# Changes to an antibody Fv modelled against hydrogenase maturation factor HypA

Target, HypA from the Terrabacteria group (possibly one domain of the protein): MHEVGLAEDLIAAALRRSAGRRVVRAKVHVGTRHRVDQASMEQAFAMVAQGTDLEGAALEMVVVPATSTCRACGTRIQAPDLVMSCTGCGGLDLTLSGGDELMLESIELAPSAQSRAS

Starting Fv: VH: QVQLQQSGPGLVKPSQTLSLTCGISGDSVSSSTSVWNWLRQSPSRGLEWLGRTYYRSSWSNDYAVSMKSRITINPDTSRNQFSLQLNSVTPEDTAVYYCARDDPDNGGPPDSLADVWGRGTLVTVSS VL: QSVLTQPPSASGTPGQRVTISCSGSSSNIGSGGVNWYQQVPGKPPKLLIYYNNKRPSGVSDRFSGSKSGTSASLAISGLQSEDEADYYCEALDFRILDDVFGGGTKLTVL

Predicted starting complex, target first:
Amino acid sequence: MHEVGLAEDLIAAALRRSAGRRVVRAKVHVGTRHRVDQASMEQAFAMVAQGTDLEGAALEMVVVPATSTCRACGTRIQAPDLVMSCTGCGGLDLTLSGGDELMLESIELAPSAQSRAS
Amino acid sequence: QVQLQQSGPGLVKPSQTLSLTCGISGDSVSSSTSVWNWLRQSPSRGLEWLGRTYYRSSWSNDYAVSMKSRITINPDTSRNQFSLQLNSVTPEDTAVYYCARDDPDNGGPPDSLADVWGRGTLVTVSS
Amino acid sequence: QSVLTQPPSASGTPGQRVTISCSGSSSNIGSGGVNWYQQVPGKPPKLLIYYNNKRPSGVSDRFSGSKSGTSASLAISGLQSEDEADYYCEALDFRILDDVFGGGTKLTVL
Repeated sequence: MHEVGLAEDLIAAALRRSAGRRVVRAKVHVGTRHRVDQASMEQAFAMVAQGTDLEGAALEMVVVPATSTCRACGTRIQAPDLVMSCTGCGGLDLTLSGGDELMLESIELAPSAQSRAS
Repeated sequence: QVQLQQSGPGLVKPSQTLSLTCGISGDSVSSSTSVWNWLRQSPSRGLEWLGRTYYRSSWSNDYAVSMKSRITINPDTSRNQFSLQLNSVTPEDTAVYYCARDDPDNGGPPDSLADVWGRGTLVTVSS
Repeated sequence: QSVLTQPPSASGTPGQRVTISCSGSSSNIGSGGVNWYQQVPGKPPKLLIYYNNKRPSGVSDRFSGSKSGTSASLAISGLQSEDEADYYCEALDFRILDDVFGGGTKLTVL
């Protein structure tokens, strides 16, 4: 249940920032190296959010790709994970950066006049 | 205008309990939007968040992990104040202690440390 | 010892641009928004930047923030003598669910 763990981390952070206020939207960044798709992440998010102040909140997910850089020719390749060879020169000396993001960018709170039942 | 008035002793002996009170005027400690924080600041560790209390449909507390075993923050609706108790103090607890309100904008994320601060109370822990 | 790492000091002359760095980890700066606070000696901290690069009402546009990976930066353009203060970065750490702070940077205006 990899997606559930990611959702738990994001929702815990959102609840900490919301301080008991109802959340209507959360914007997150998820790197491709976590190997989740949007539908699976939305399902996990909705499941973990049940019974919390994030219940029913819209999830806006930005997918962040990894970048492989060829040390021989400097070609940069964006892909879900490290590529096996350079598309520019065929070299095998590649380094990987990015794609490991798990970030809560922002939350949107419901109107401040809202009162919460326990 | 919201104002915070801190009170409490400025000198505490090691192993005793540090107790501070923050009185509130211009707002209610049970405000459905406000969050009531305690923080401290020392030359050696800089600024530290200690914990918070807030009321929505019930009272909630969040405490810093490093403080959980020793800290209590209590609201008092009848006096419109909230208190800090820190047990088993050592000289490392010497700091200026601040109470602070955070009242996040409607429709915006609540990410400020505070919009209203008390004046600060220097508490020295010394034998 | 602070969780986030800042240089202990920075300096510049009036009119210059100065940057202050803040380094963290994937569980704090890498996972959440970064706030910056200005503290004039003898006063409590004042929020300067929130959610990486946003300014509260009343904060000059000479102050700007940015974030890349697990590092953040505060930039001050058109440096003025009243900018001499301590500057702190702060983020929520997702692993421990605490607000964590940098050790502060003392900015001197020469």

Binder residues are marked HC (heavy chain) or LC (light chain), and unmarked residues belong to HypA. Numbering runs sequentially along each chain and follows no antibody scheme. Every structure here, and every gain, loss or lack of effect, was estimated by computation and not measured.

The site centred on a HypA helix bearing D9, A12, A13, R16 and R17, the following A19–R21 loop, and a neighbouring strand. In the starting model, R16 formed a salt bridge with LC D99 and was surrounded by HC W49, HC R52, LC L92 and LC L97. HC Y54 and HC R56 lay against the loop, while LC S31 and LC Y51 met the strand at L104 and S106. A script made each candidate from the current lead, the best design up to that point.

(1) The first candidate combined HC R52W/S57N with LC L97M, and computed binding went down sharply. In the starting Fv, HC R52 in CDR-H2 had hydrogen-bonded to the backbone of R16 and rested against R16 and A19. LC L97 in CDR-L3 had touched A12 and bonded to R16 through its own backbone, whereas HC S57 had no stable contact. The candidate could not be placed reliably on HypA, so its contacts were unknown. A rigid indole may have been a poor substitute for the flexible arginine, but the changes were not separated.

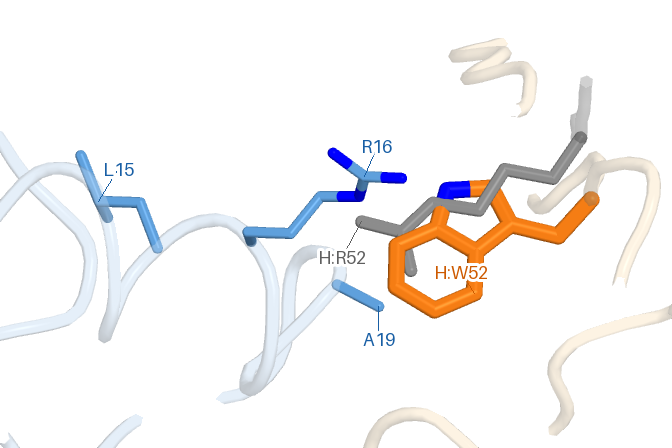
HC R52W beside HypA L15, R16 and A19, with the old side chain in gray, the new one in orange and target residues in blue. Here and below, any dashes link polar atoms that lie close in one sampled model; the text counts only contacts that most of the models share.

(2) HC R56S with LC Y51N/F94I was predicted to be harmless but no better, leaving the starting Fv as the current lead. HC R56 in CDR-H2 had bonded to the A19 backbone and lain along G20 and R21; serine bonded to the G20 backbone instead. LC N51 in CDR-L2 only grazed S106, where the tyrosine had rested, and LC I94 in CDR-L3 kept A13 but lost D9 and L104. The replacement hydrogen bond may have preserved the hold on the loop, and neither aromatic ring appeared essential.

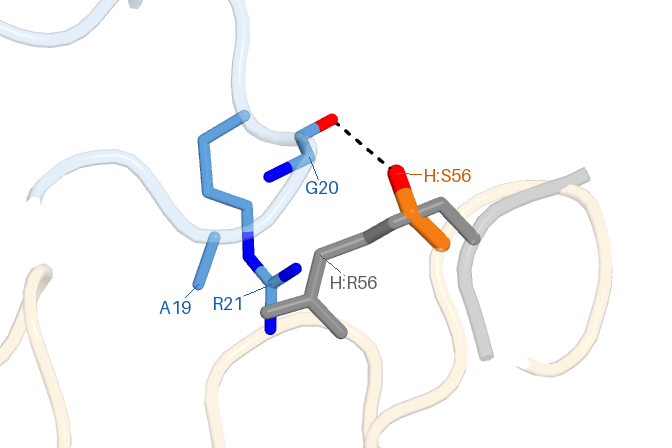
HC R56S with HypA A19, G20 and R21.

(3) With HC P104G/N106S/P110I, all in CDR-H3, computed binding stayed about level, and the changes were not kept. These positions had made faint contact at most. HC G104 and HC S106 remained peripheral, but HC I110 settled against HypA I107 and L109 and formed a main-chain hydrogen bond with I107. Further backbone bonds joined HC G108 to L109 and HC D105 to S112, while LC L92 lost R17. The contacts did not explain why this broader interface brought no gain; removing two prolines may have made the loop costlier to order.

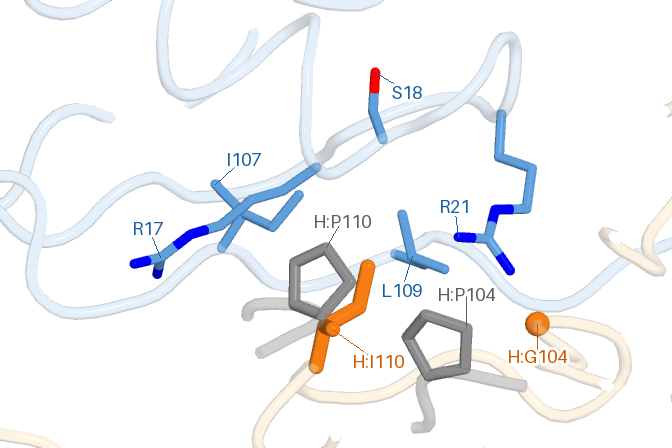
HC P110I and HC P104G near HypA R17, R21, I107 and L109, with the old binder laid onto the new pose.

(4) The single change HC P109L in CDR-H3 improved the modelled interface, and this candidate became the current lead. Neither proline nor leucine held a stable target contact here. The gains appeared elsewhere, as HC T33 came against R21 and HC P104 against HypA L109. The benefit was therefore probably indirect: proline restricts the backbone, and replacing it may have let the loop sit more comfortably.

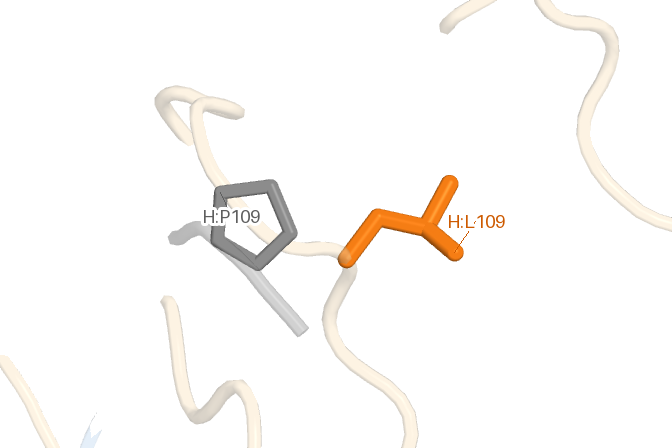
HC P109L, with the old binder laid onto the new pose and no target residue close enough to be drawn.

(5) The candidate carrying HC S31H/Y54G/R56H was much less likely to bind, by the model, and was dropped. HC S31 in CDR-H1 had only brushed Q114, but HC Y54 had covered A19, and HC R56 had held the A19–R21 loop. No dependable arrangement of the complex emerged. Removing the tyrosine ring while shortening its neighbour plausibly left that loop unsupported, although no single change could be blamed.

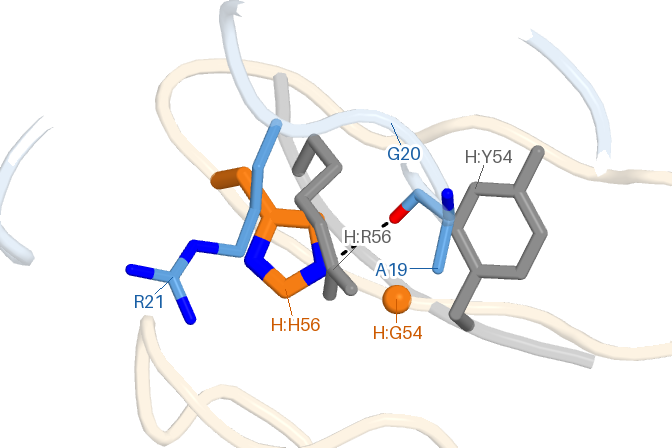
HC R56H and HC Y54G next to HypA A19, G20 and R21.

(6) HC S31A/R56L together with LC D99T underperformed in silico by a wide margin. LC T99 in CDR-L3 scarcely reached R16, with which the aspartate had formed a salt bridge. HC L56 still lay against G20 and R21 but could not donate a side-chain hydrogen bond to A19, and HC A31 lost a marginal contact with Q114. The Fv shifted, gaining some contacts but losing a salt bridge between HC D105 and R21. Removing polar anchors from both chains at once was a likely cause.

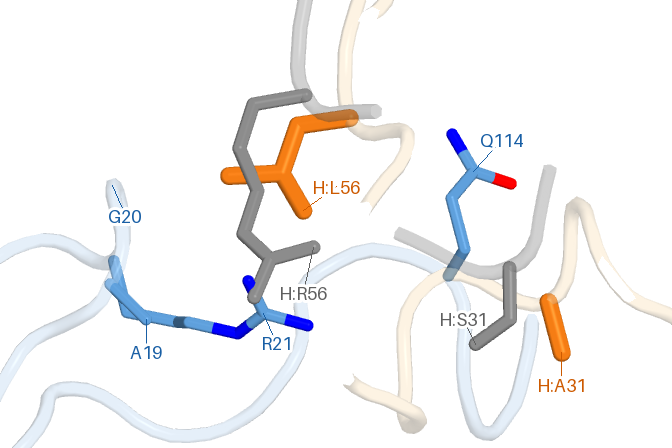
HC R56L and HC S31A with HypA A19, G20, R21 and Q114.

(7) HC R52K, made alone, was predicted to be very harmful. The arginine had hydrogen-bonded to the R16 backbone and pressed against R16 and A19, despite the nearby like charge. With lysine, the model found no convincing placement. Positive charge was thus insufficient, which suggested that the position depended on the reach, flat shape and multiple hydrogen-bond donors of the guanidinium group.

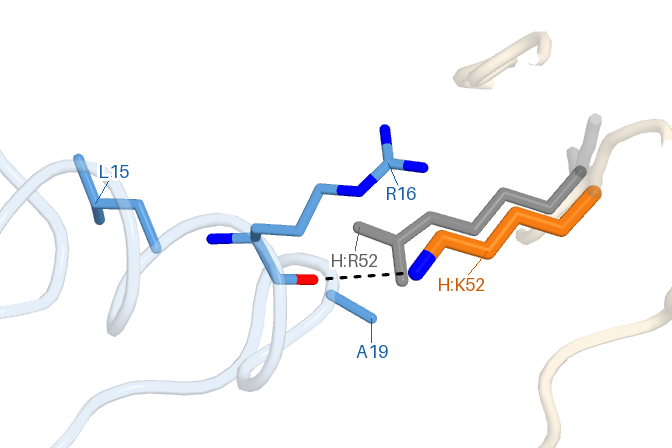
HC R52K beside HypA L15, R16 and A19.

(8) Computed binding went up with HC S32D/P104L/G108I, and all three changes were carried forward. HC S32 in CDR-H1 had bonded to Q114; aspartate bonded to S112 and to the backbone of A113 and Q114, as suits a carboxylate facing the exposed amides at the start of a helix. HC L104 exchanged the proline's contact with HypA L109 for a backbone bond to R21, and HC I108 leaned on E108, where glycine had made no stable contact. HC G107 and HC L109 also paired, backbone to backbone, with HypA L109 and I107, respectively. Together these gains apparently outweighed the loss of the HC T33 and HC D105 contacts with R21.

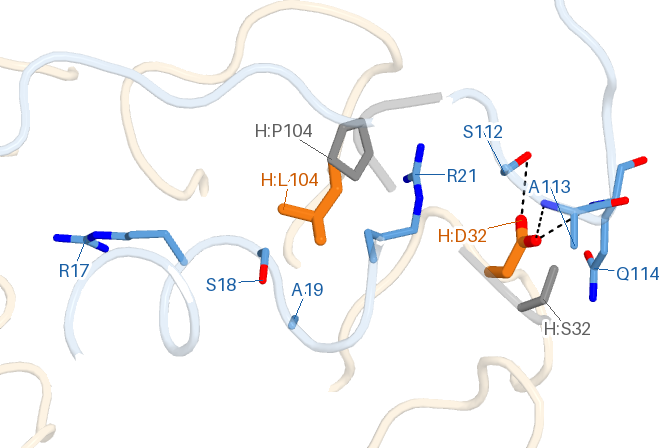
HC S32D and HC P104L among HypA R17–A19, R21 and S112–Q114.

(9) HC I108L/D111E with LC F94Y performed about as well in silico as the current lead, which was retained. In CDR-H3, HC E111 preserved the aspartate's salt bridge to R17, and LC Y94 touched A13 as phenylalanine had. HC L108 made only glancing contact with I107 and E108, and HC L109 lost its backbone bond to I107. These conservative changes seemed to retain enough of the chemistry to tolerate some loosening along the strand.

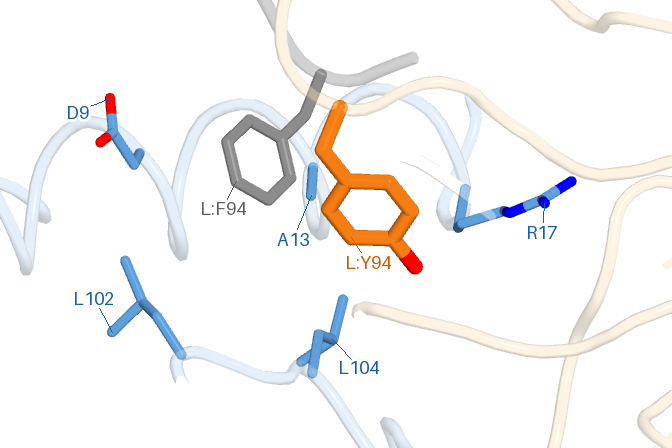
LC F94Y with HypA D9, A13, R17, L102 and L104.

(10) After HC R56Y/N106Y/D111Q, the modelled interface deteriorated greatly. HC Y56 spread over G20, R21 and A113 but lacked the bond to the A19 backbone. HC Y106 gave up the asparagine's hydrogen bond to R21, and neutral HC Q111 could not sustain the salt bridge to R17. The pairing of HC G107 with HypA L109 also disappeared. The combined polar losses probably outweighed the added packing and a restored salt bridge from HC D105 to R21.

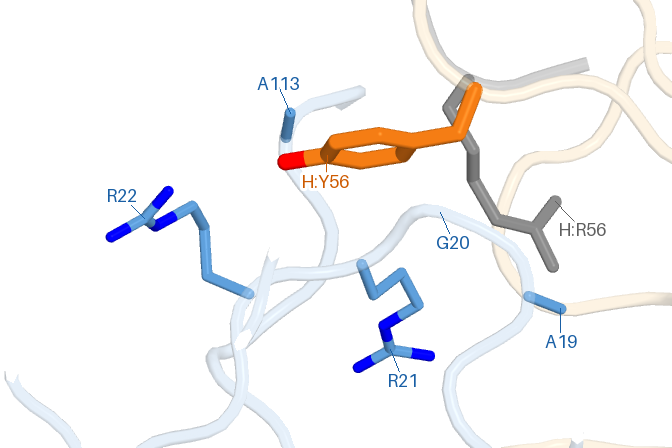
HC R56Y near HypA A19–R22 and A113.

(11) HC S31A/D32G/G107F made the Fv less likely to bind, by the model. HC G32 lacked the aspartate's hydrogen bonds to S112–Q114, and HC A31 no longer brushed Q114. HC F107 merely skimmed the strand, without the glycine's backbone bond to HypA L109, although HC I108 gained contact with I107. Either the missing carboxylate or the disturbed strand pairing could have accounted for the decline.

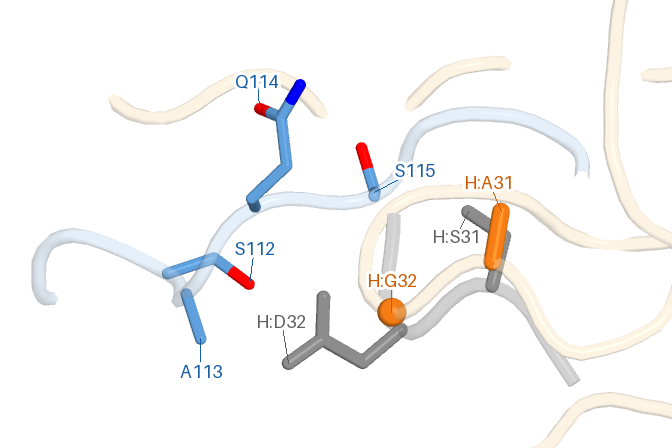
HC D32G and HC S31A beside HypA S112–S115.

(12) The combination of HC D32L/R56T and LC Y51L underperformed the current lead in silico. Nonpolar HC L32 lost the bonds to S112–Q114, and HC T56 touched G20 without bonding to the loop. LC L51 lay against M103 and E105 but lacked the tyrosine's bond to the E105 backbone. The main-chain pairing of LC S31 also moved from HypA L104 to L102. Each change removed hydrogen bonding, for which new nonpolar contacts apparently did not compensate.

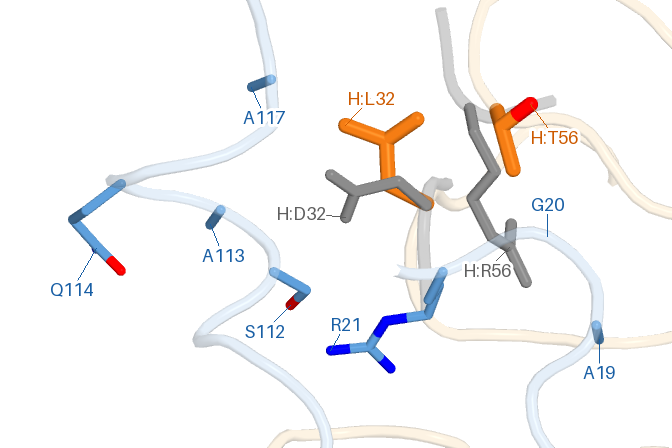
HC D32L and HC R56T with HypA A19–R21 and S112–Q114.

(13) HC P110E with LC S31G/D98E was predicted to be helpful, and the candidate became the current lead. HC P110 had only grazed E105 and S106, whereas glutamate bonded to R17 through its backbone, though its charge lay close to that of E105. LC G31 in CDR-L1 kept the main-chain bond to HypA L104 while losing the serine's bond to L102. LC E98 in CDR-L3 just reached R16, and LC L97 closed against that residue as HC W49 withdrew. These mixed contacts did not clearly explain the gain, which may have owed more to backbone adjustment than to the new side chains.

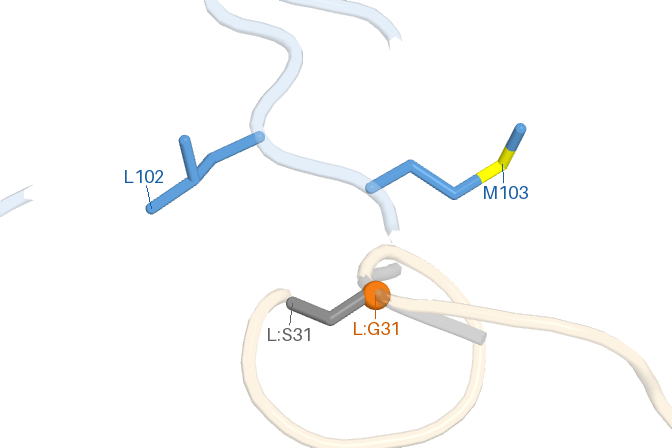
LC S31G next to HypA L102 and M103.

(14) With HC T33A/R52G/Y54I, computed binding fell steeply, and the current lead stood. HC T33 had been in slight contact with R21 and S112, HC R52 had bonded to the R16 backbone, and HC Y54 had covered A19. The new complex was too uncertain for contacts to be assigned. Given candidate 7, losing the arginine may have been enough, although the other changes could have contributed.

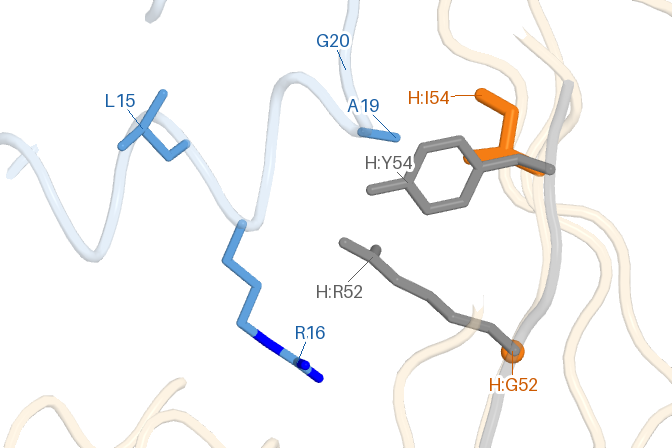
HC R52G and HC Y54I beside HypA L15, R16, A19 and G20.

The best design overall was candidate 13, which carried HC S32D/P104L/G108I/P109L/P110E and LC S31G/D98E. It far outperformed the starting Fv in silico, and its interface was predicted with confidence.

Final Fv: VH: QVQLQQSGPGLVKPSQTLSLTCGISGDSVSSDTSVWNWLRQSPSRGLEWLGRTYYRSSWSNDYAVSMKSRITINPDTSRNQFSLQLNSVTPEDTAVYYCARDDLDNGILEDSLADVWGRGTLVTVSS VL: QSVLTQPPSASGTPGQRVTISCSGSSSNIGGGGVNWYQQVPGKPPKLLIYYNNKRPSGVSDRFSGSKSGTSASLAISGLQSEDEADYYCEALDFRILEDVFGGGTKLTVL

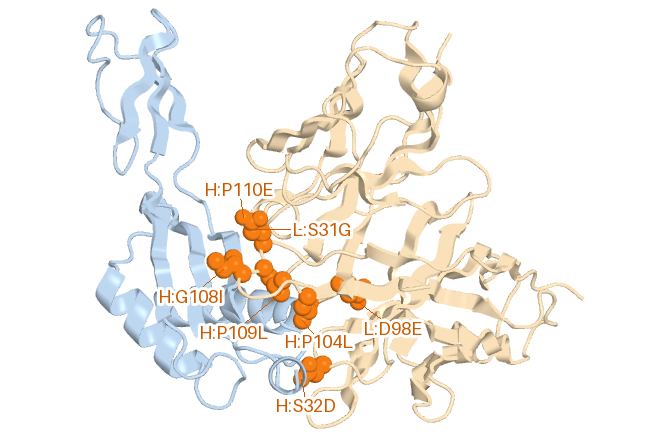
The whole final complex, with HypA in pale blue, the Fv in pale orange and side chains that differ from the start as orange spheres.

The predictions favored a binder that surrounded R16 and hydrogen-bonded to the exposed HypA backbone nearby. Arginine at HC position 52 had the clearest support, since even lysine was predicted to be very harmful. Around it, the best design kept HC Y54 over A19, LC L92 and LC L97 against the helix, and acidic LC D99 opposite R16, although none was tested alone. HC position 56 seemed to need a donor that actually bonded to the loop backbone, as arginine and serine did.

The models also favored aspartate at HC position 32, facing S112–Q114, and a CDR-H3 able to pair with the I107–L109 strand of HypA, with glycine at HC position 107 followed by aliphatic residues. An acid at HC position 111 may have helped near R17, while LC positions 51 and 94 tolerated some variation. The predictions argued against replacing HC R52, and against trading hydrogen bonds or salt bridges for hydrophobic bulk.